# Reviewing a helical minibinder for ribonuclease T1

This site on ribonuclease T1 from Lasiosphaeriaceae presents two kinds of chemistry side by side. A leucine- and alanine-rich helix offers mostly nonpolar surface, while the neighboring loops, strand and helix mix hydrophobic side chains with charges of both signs. A binder has to cover the nonpolar parts without burying those charges unpaired.

Target sequence: MQPPTFSLVALGLALAQIATAAPAPAALALSVRTVTNLPPSDQFITCPKYLYSRPQAEKAIQKGIDMAPKAKTKTDYPHKFGNNKKLVFSDKCKGKQLWEYPLLRGSSIYSGTGDPGADRVVFVINSSDPVKKPTSDGIYCGVMSHDGVKTDGDFAICPVKD

The starting minibinder has 90 residues and meets the site mainly with two helices: QFQINLNPGGSRRERLRYLRRMMRQVRQQMRELRRLFRRLLRQIQQQPGGGLSAAQRYERQQQLEEQYILFYQELADQMAQIRQAQAALQ

Backbone model:
Amino acid sequence: MQPPTFSLVALGLALAQIATAAPAPAALALSVRTVTNLPPSDQFITCPKYLYSRPQAEKAIQKGIDMAPKAKTKTDYPHKFGNNKKLVFSDKCKGKQLWEYPLLRGSSIYSGTGDPGADRVVFVINSSDPVKKPTSDGIYCGVMSHDGVKTDGDFAICPVKD
Amino acid sequence: QFQINLNPGGSRRERLRYLRRMMRQVRQQMRELRRLFRRLLRQIQQQPGGGLSAAQRYERQQQLEEQYILFYQELADQMAQIRQAQAALQ
Repeated sequence: MQPPTFSLVALGLALAQIATAAPAPAALALSVRTVTNLPPSDQFITCPKYLYSRPQAEKAIQKGIDMAPKAKTKTDYPHKFGNNKKLVFSDKCKGKQLWEYPLLRGSSIYSGTGDPGADRVVFVINSSDPVKKPTSDGIYCGVMSHDGVKTDGDFAICPVKD
Repeated sequence: QFQINLNPGGSRRERLRYLRRMMRQVRQQMRELRRLFRRLLRQIQQQPGGGLSAAQRYERQQQLEEQYILFYQELADQMAQIRQAQAALQ
């Protein structure tokens, strides 16, 4: 067994380099969907087996909105989430149609195929018809996971914590 | 440079005292990391329009957030290892 070695000074220098780096050359103009109601930058979405950051949830929602016109069945993602067990999501999402999209551990974004894993981001698409009106923004509602529940197929909320 | 010895010498009581001290130091490092992150985030947000667009500032914020969770996770793993070592001495 190896003792862990850690240096806060090295971590601080890495963070400072990101904050002060010279700007990149002129970047491609990208159309990026706005996602509102995201967790604070200094908090984490805490699932039983993984922590997620605000950008991971944001990127999964953006991908889910892009994929909504292509999702044809209830086993495709994204799909509408009925919330039959009445999990408590953000008040900003009350009375609105919820959607779910897989939230992958690490830096990967779910492509629309393959193993969706246990974790889902839950969001609202700001369009009455995402298939026919593809220009839309998203509202973050929360994250849920199949992990840490008694009943197979159920979800539990992943709380946002410091 | 800070190193944690998960199997310190001494009596059971001395080993538990050492591990409690290490836990306090890791928790202090987590608080310092969060404080540093918040300061750097403000620096990104307070850069005037010279050199960065709003989109570029947002991208830099995302990069900072992505690195912050990685460092936080390393400290959280250290805390878990210390807890496991403490449990083994119970």

All structures and outcomes here are computed, and none has been confirmed by experiment. Each candidate is made from the running best and compared with it.

## R34K and E65D

Binder Arg34, in the first helix, rests against target Asp162. Binder Glu65, in the second, forms a salt bridge with target Arg54, hydrogen-bonds to Ser41 and touches Pro55.

With both substitutions, predicted affinity falls sharply, and the starting design stays. The complex cannot be modelled reliably. Both charges are preserved, so side-chain reach or geometry probably matters, though either substitution could be responsible.

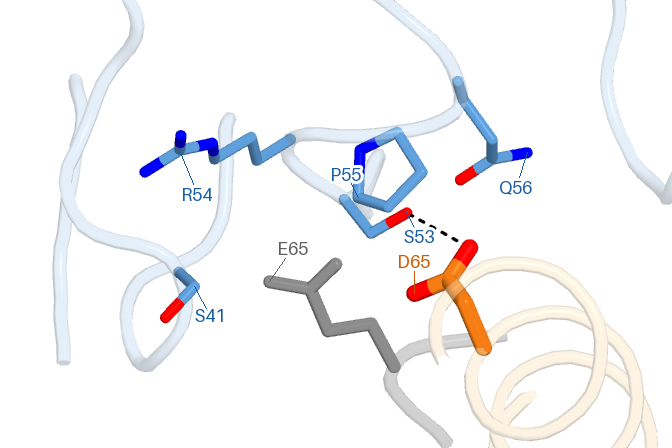
E65D beside target Ser41, Arg54 and Pro55, with the old side chain gray, the new one orange and target residues blue. Here and below, any dashes link polar atoms that lie close in one sampled model; the discussion ignores those that don't recur across predictions.

## Y72M

In the binder's second helix, Tyr72 lies against target Phe44, Leu51 and Asp162 and hydrogen-bonds to the Asp162 backbone.

The methionine candidate is a far poorer predicted binder and is dropped. Its placement is too uncertain to show new contacts. Methionine is hydrophobic but probably cannot replace the broad ring and its hydroxyl.

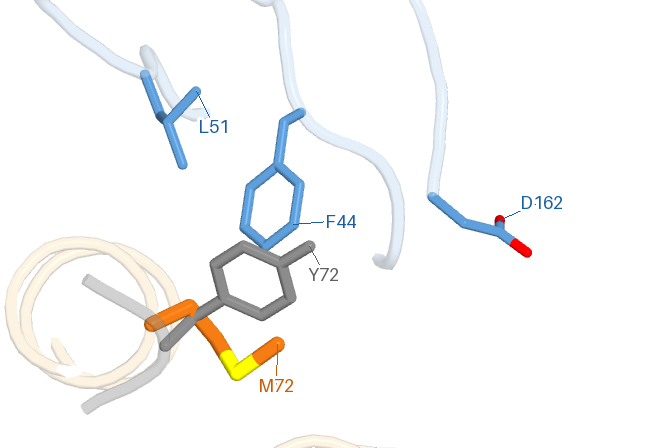
Y72M with target Phe44, Leu51 and Asp162.

## E65K

This substitution reverses the charge of binder Glu65, the partner of target Arg54 and Ser41.

The predicted effect is strongly negative, so glutamate stays. No dependable complex emerges. Lysine would face Arg54 with a like charge, and together with the aspartate candidate this suggests a need for both negative charge and sufficient length.

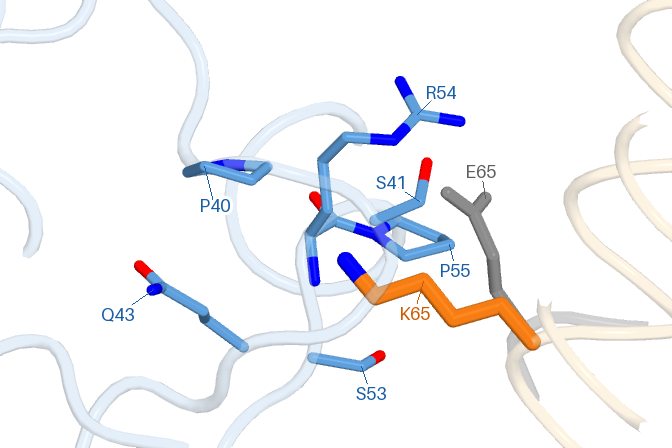
E65K overlaid on the earlier design's pose, near target Ser41, Arg54 and Pro55.

## Q62D and I69V

Both positions lie in the binder's second helix. Gln62 touches target Pro55 and hydrogen-bonds to Glu58, while Ile69 sits against target Phe44, Leu51, Tyr52 and Ser53.

Predicted affinity rises, and this candidate becomes the running best. Asp62 keeps target Pro55 and gains a salt bridge to Arg54, although it lies near the negative Glu58. Val69 retains the isoleucine's contacts except target Tyr52. The new ion pair may outweigh the repulsion, but the two substitutions are not separated.

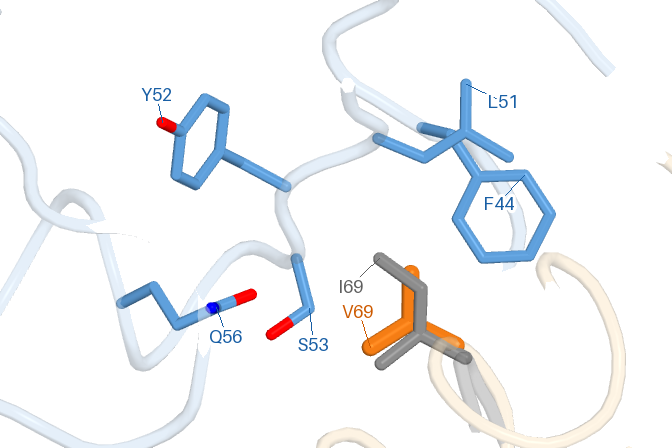
I69V among target Phe44, Leu51, Tyr52 and Ser53.

## L40W

Leu40, in the binder's first helix, meets Leu15, Ala16 and Ala19 on the target's nonpolar helix.

Predicted affinity is essentially unchanged, and leucine is kept. Trp40 holds those contacts and adds target Thr20, while binder Leu36 loses target Gly12. The surface seems to accommodate the larger ring, with gain and loss perhaps cancelling.

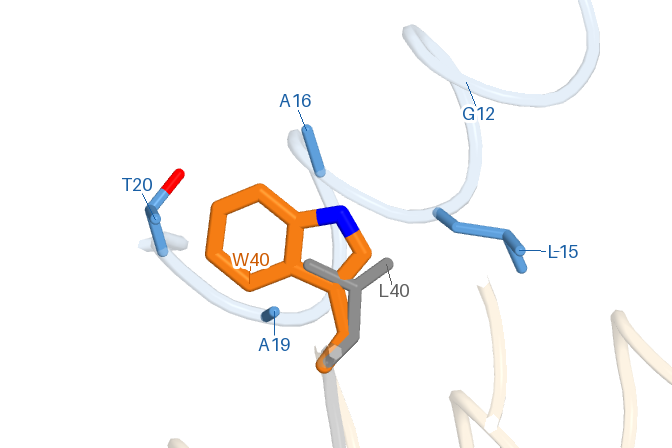
L40W against target Leu15, Ala16, Ala19 and Thr20.

## Q56E and V69G

Early in the binder's second helix, Gln56 touches target Pro23 and hydrogen-bonds to the Ala24 backbone. Binder Val69 covers target Phe44, Leu51 and Ser53.

The pair is expected to reduce affinity greatly and is discarded. Glu56 loses the backbone bond, and Gly69 only grazes target Phe44. Binder Asp62 also loses its bridge to target Arg54, and binder Glu65 its bond to target Ser41. Glycine removes packing and tends to destabilize helices, which could explain the spreading losses, but Glu56 may contribute.

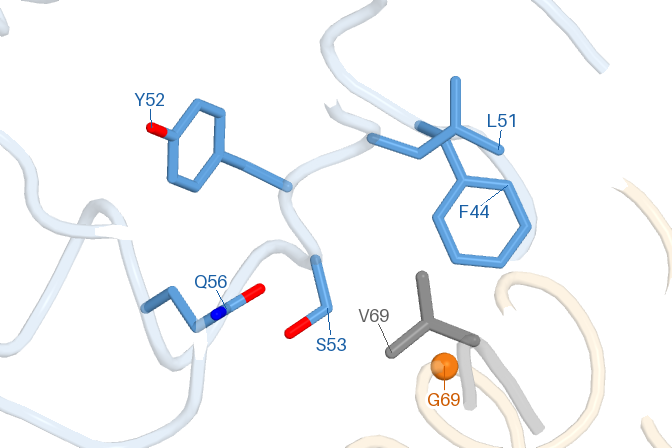
V69G facing target Phe44, Leu51 and Ser53.

## R34M

Binder Arg34, whose only contact is target Asp162, now changes alone to an uncharged side chain.

Predicted affinity decreases steeply, so arginine remains. The candidate has no trustworthy bound arrangement. Since the lysine candidate also fares badly, the guanidinium group itself may matter, although one contact hardly explains so large an effect.

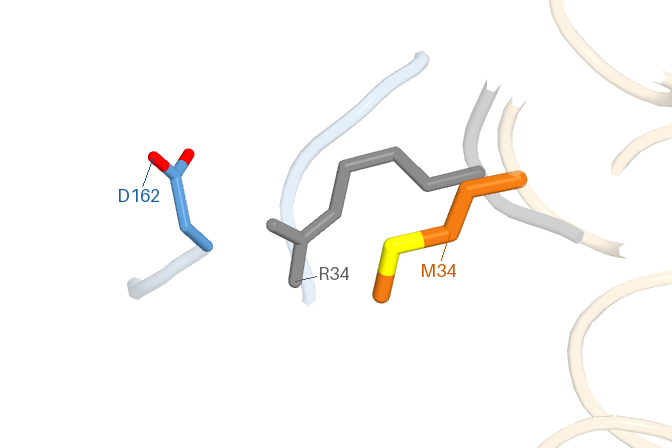
R34M overlaid on the earlier design's pose, beside target Asp162.

## F37K and L52I

Phe37, in the binder's first helix, lies over target Ser41 and Asp42. Leu52, in the loop between the binder's helices, touches target Pro23.

This is a much poorer predicted binder, and it is set aside. Its contacts cannot be assigned with confidence. Lysine might seem a natural partner for target Asp42, but losing the aromatic face may cost more, and the altered branching in the loop could also be responsible.

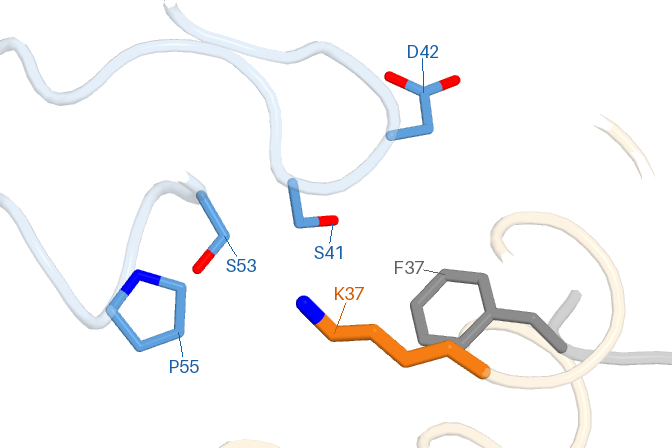
F37K near target Ser41 and Asp42.

## Q29N and Y68R

Binder Gln29, in the first helix, brushes target Leu8. Binder Tyr68, in the second, leans on target Phe44.

Predicted affinity falls a long way, and neither substitution is kept. How this candidate would sit is unresolved. Placing a charge against the target's phenylalanine is a plausible cause, though an effect of Asn29 cannot be excluded.

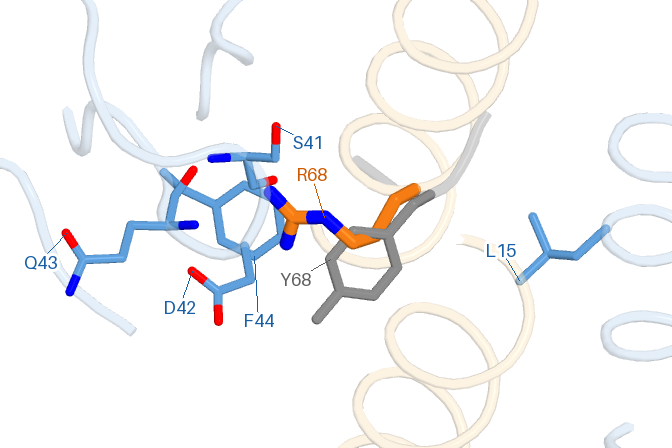
Y68R overlaid on the earlier design's pose, near target Asp42 and Phe44.

## Q25L and R60I

Gln25, in the binder's first helix, has no lasting target contact. Arg60, in the second, spans target Ile18 through Ala21 and hydrogen-bonds to the backbones of Ala19 and Ala21.

The predicted effect is about neutral, leaving the running best in place. Leu25 gains no steady partner, and Ile60 touches target Ala19 and Pro23 without hydrogen bonds. Those bonds appear dispensable, perhaps because nonpolar contact compensates.

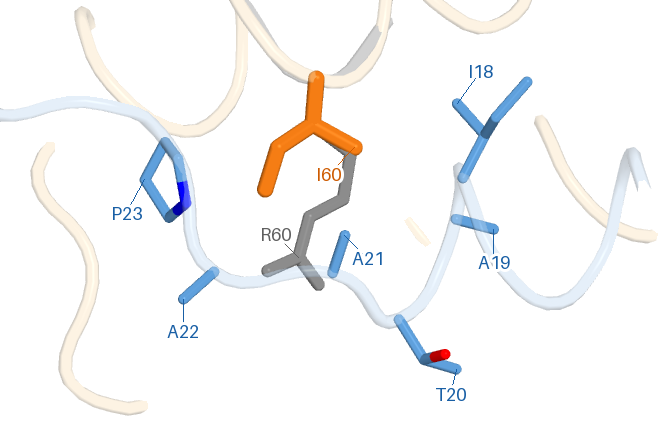
R60I along target Ile18 through Pro23.

## Q67W

From the binder's second helix, Gln67 reaches target Leu15 and Ile18.

Predicted affinity decreases, and glutamine is retained. Trp67 touches the same two residues, and binder Ala55 picks up target Ala29. The contacts do not explain the decline, though the rigid ring may fit less comfortably than a slender side chain.

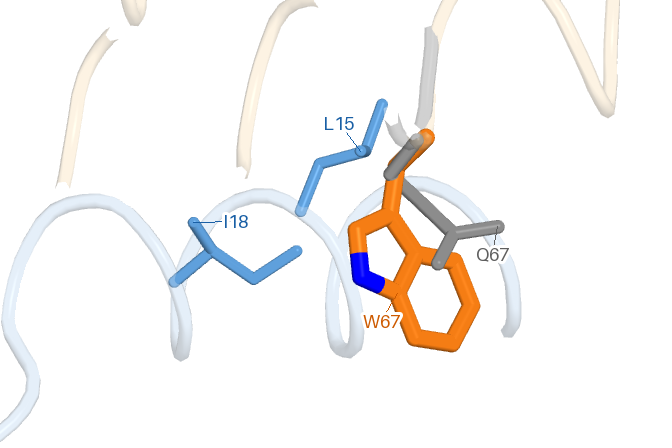
Q67W beside target Leu15 and Ile18.

## F71K

One turn farther along, binder Phe71 covers target Leu11, Ala14 and Leu15.

Predicted affinity hardly moves, and the running best is unchanged. Lys71 keeps only target Leu11. Binder Gln67 loses target Leu15, while binder Gln63 gains target Ile18. Lysine's carbon chain may supply enough packing while its charge stays in water.

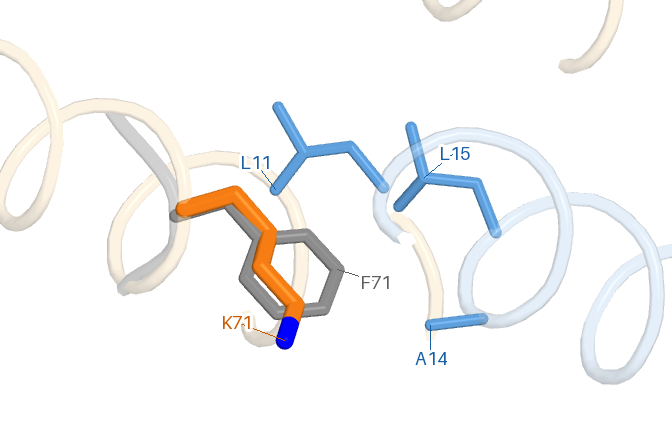
F71K with target Leu11, Ala14 and Leu15.

## D62Q and V69W

Binder Asp62, paired with target Arg54, reverts to glutamine. Binder Val69, on target Phe44, Leu51 and Ser53, becomes tryptophan.

The candidate is a comparable predicted binder, so Asp62 and Val69 stay. Gln62 trades the salt bridge for a hydrogen bond to target Glu58. Trp69 contacts target Phe44, Tyr50, Ser53 and Gln56 and bonds to the Leu51 backbone. Its wider reach may offset the lost ion pair, and it suggests that this position need not be small.

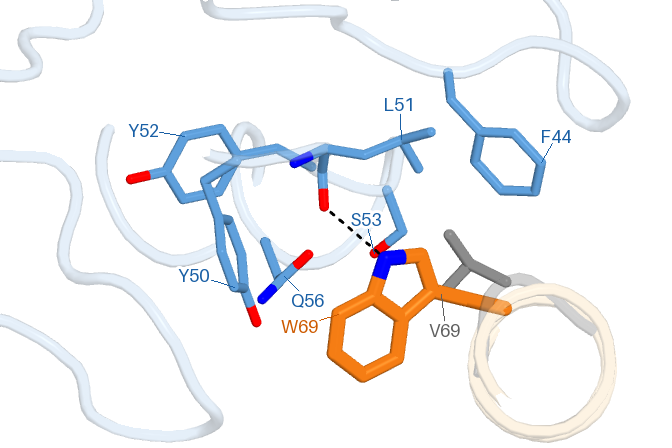
V69W among target Phe44, Tyr50, Leu51, Ser53 and Gln56.

## A76V

Ala76 sits farther along the binder's second helix and makes no consistent contact with the target.

Valine is expected to enhance affinity and joins the running best. It only brushes target Lys49 and Leu51. However, binder Val69 gains target Tyr52, and binder Gln73 exchanges packing against target Leu51 for a hydrogen bond to the Lys49 backbone. The benefit may come from the helix settling differently against the target's strand.

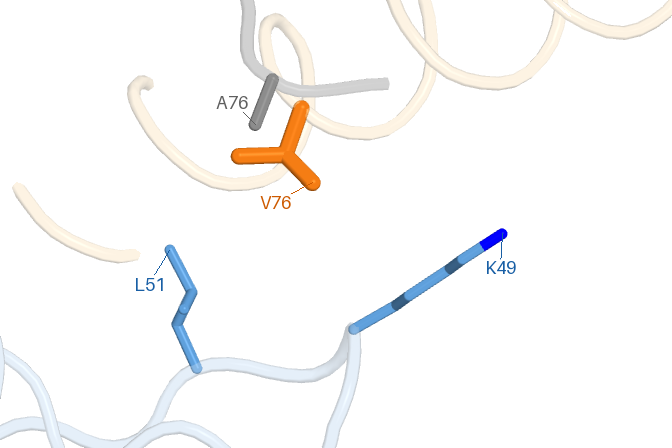
A76V near target Lys49 and Leu51.

## L64Y and L75V

In the binder's second helix, Leu64 fits against target Leu15 and Ile18, and Leu75 against target Phe6.

The predicted effect is large and negative, and both leucines stay. There is no reliable complex to inspect. Tyrosine may crowd the target helix, or the shorter valine may fall short of Phe6, and this pair cannot distinguish the two.

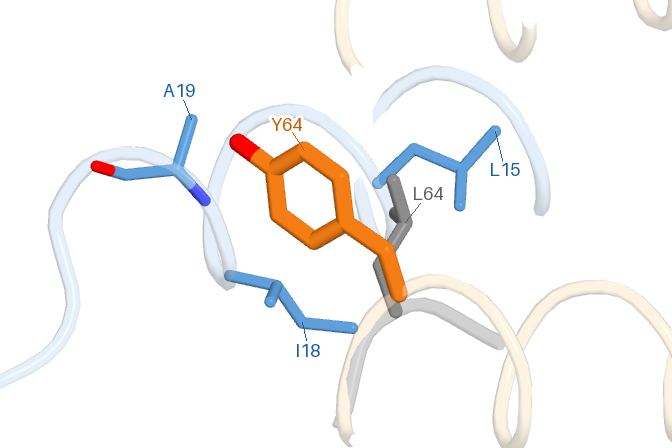
L64Y against target Leu15, Ile18 and Ala19.

## E66Y

Binder Glu66, also in the second helix, touches target Pro55 and forms a salt bridge with Lys59.

Predicted affinity falls, so glutamate is kept. Tyr66 instead contacts target Gln56, Gly106 and Ser107, bonding to the Ser107 backbone. Binder Leu64 loses target Ile18, and binder Gln73 its bond to target Lys49. The new contacts apparently fail to repay these losses and the missing salt bridge.

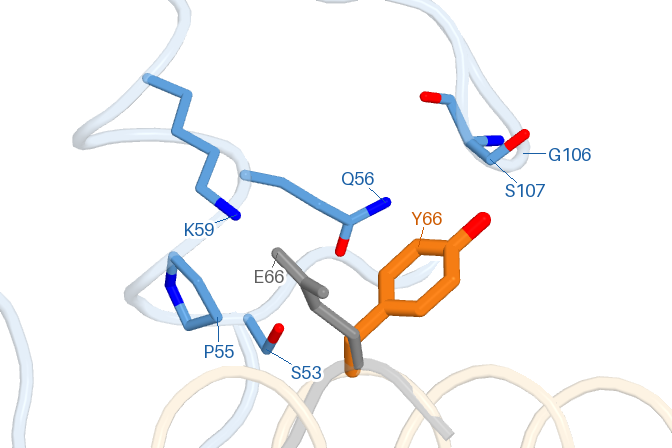
E66Y with target Pro55, Gln56, Lys59, Gly106 and Ser107.

## Q62D, I69V and A76V together

The best design overall carries these three substitutions. It is a far better predicted binder than the start, with a confidently modelled interface.

Final sequence: QFQINLNPGGSRRERLRYLRRMMRQVRQQMRELRRLFRRLLRQIQQQPGGGLSAAQRYERQDQLEEQYVLFYQELVDQMAQIRQAQAALQ

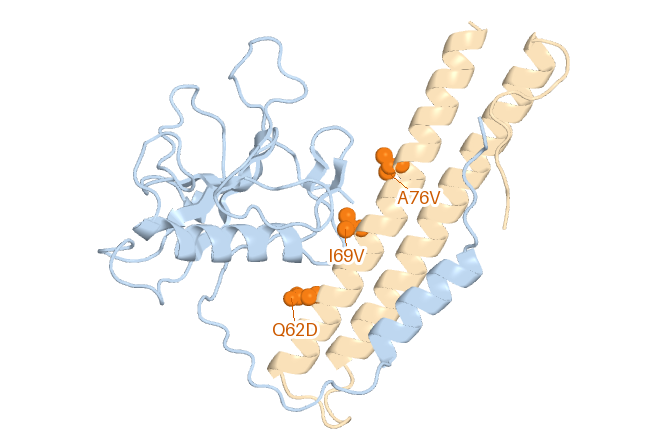
The whole final complex, with the target pale blue, the binder pale orange and the side chains that differ from the start as orange spheres.

The predictions favor acidic binder side chains facing the target's basic ones: Glu65 at target Arg54 and Glu66 at target Lys59. Binder Asp62 is favored together with Val69, although Gln62 with Trp69 does about as well. Around target Phe44 and Leu51, they favor binder Tyr72, a hydrophobic side chain at 69 and valine at 76. Binder Arg34 is worth keeping, even though its contact is absent from the final model. Binder Phe37, Leu64, Tyr68 and Leu75 probably supply useful packing, but that evidence comes only from paired substitutions.

Along the target's nonpolar helix, binder positions 40, 60 and 71 tolerate the substitutions tried without predicted gain. The predictions argue against lysine at 65, methionine at 34 or 72, tyrosine at 66 and tryptophan at 67, and less directly against aspartate at 65 or glycine at 69.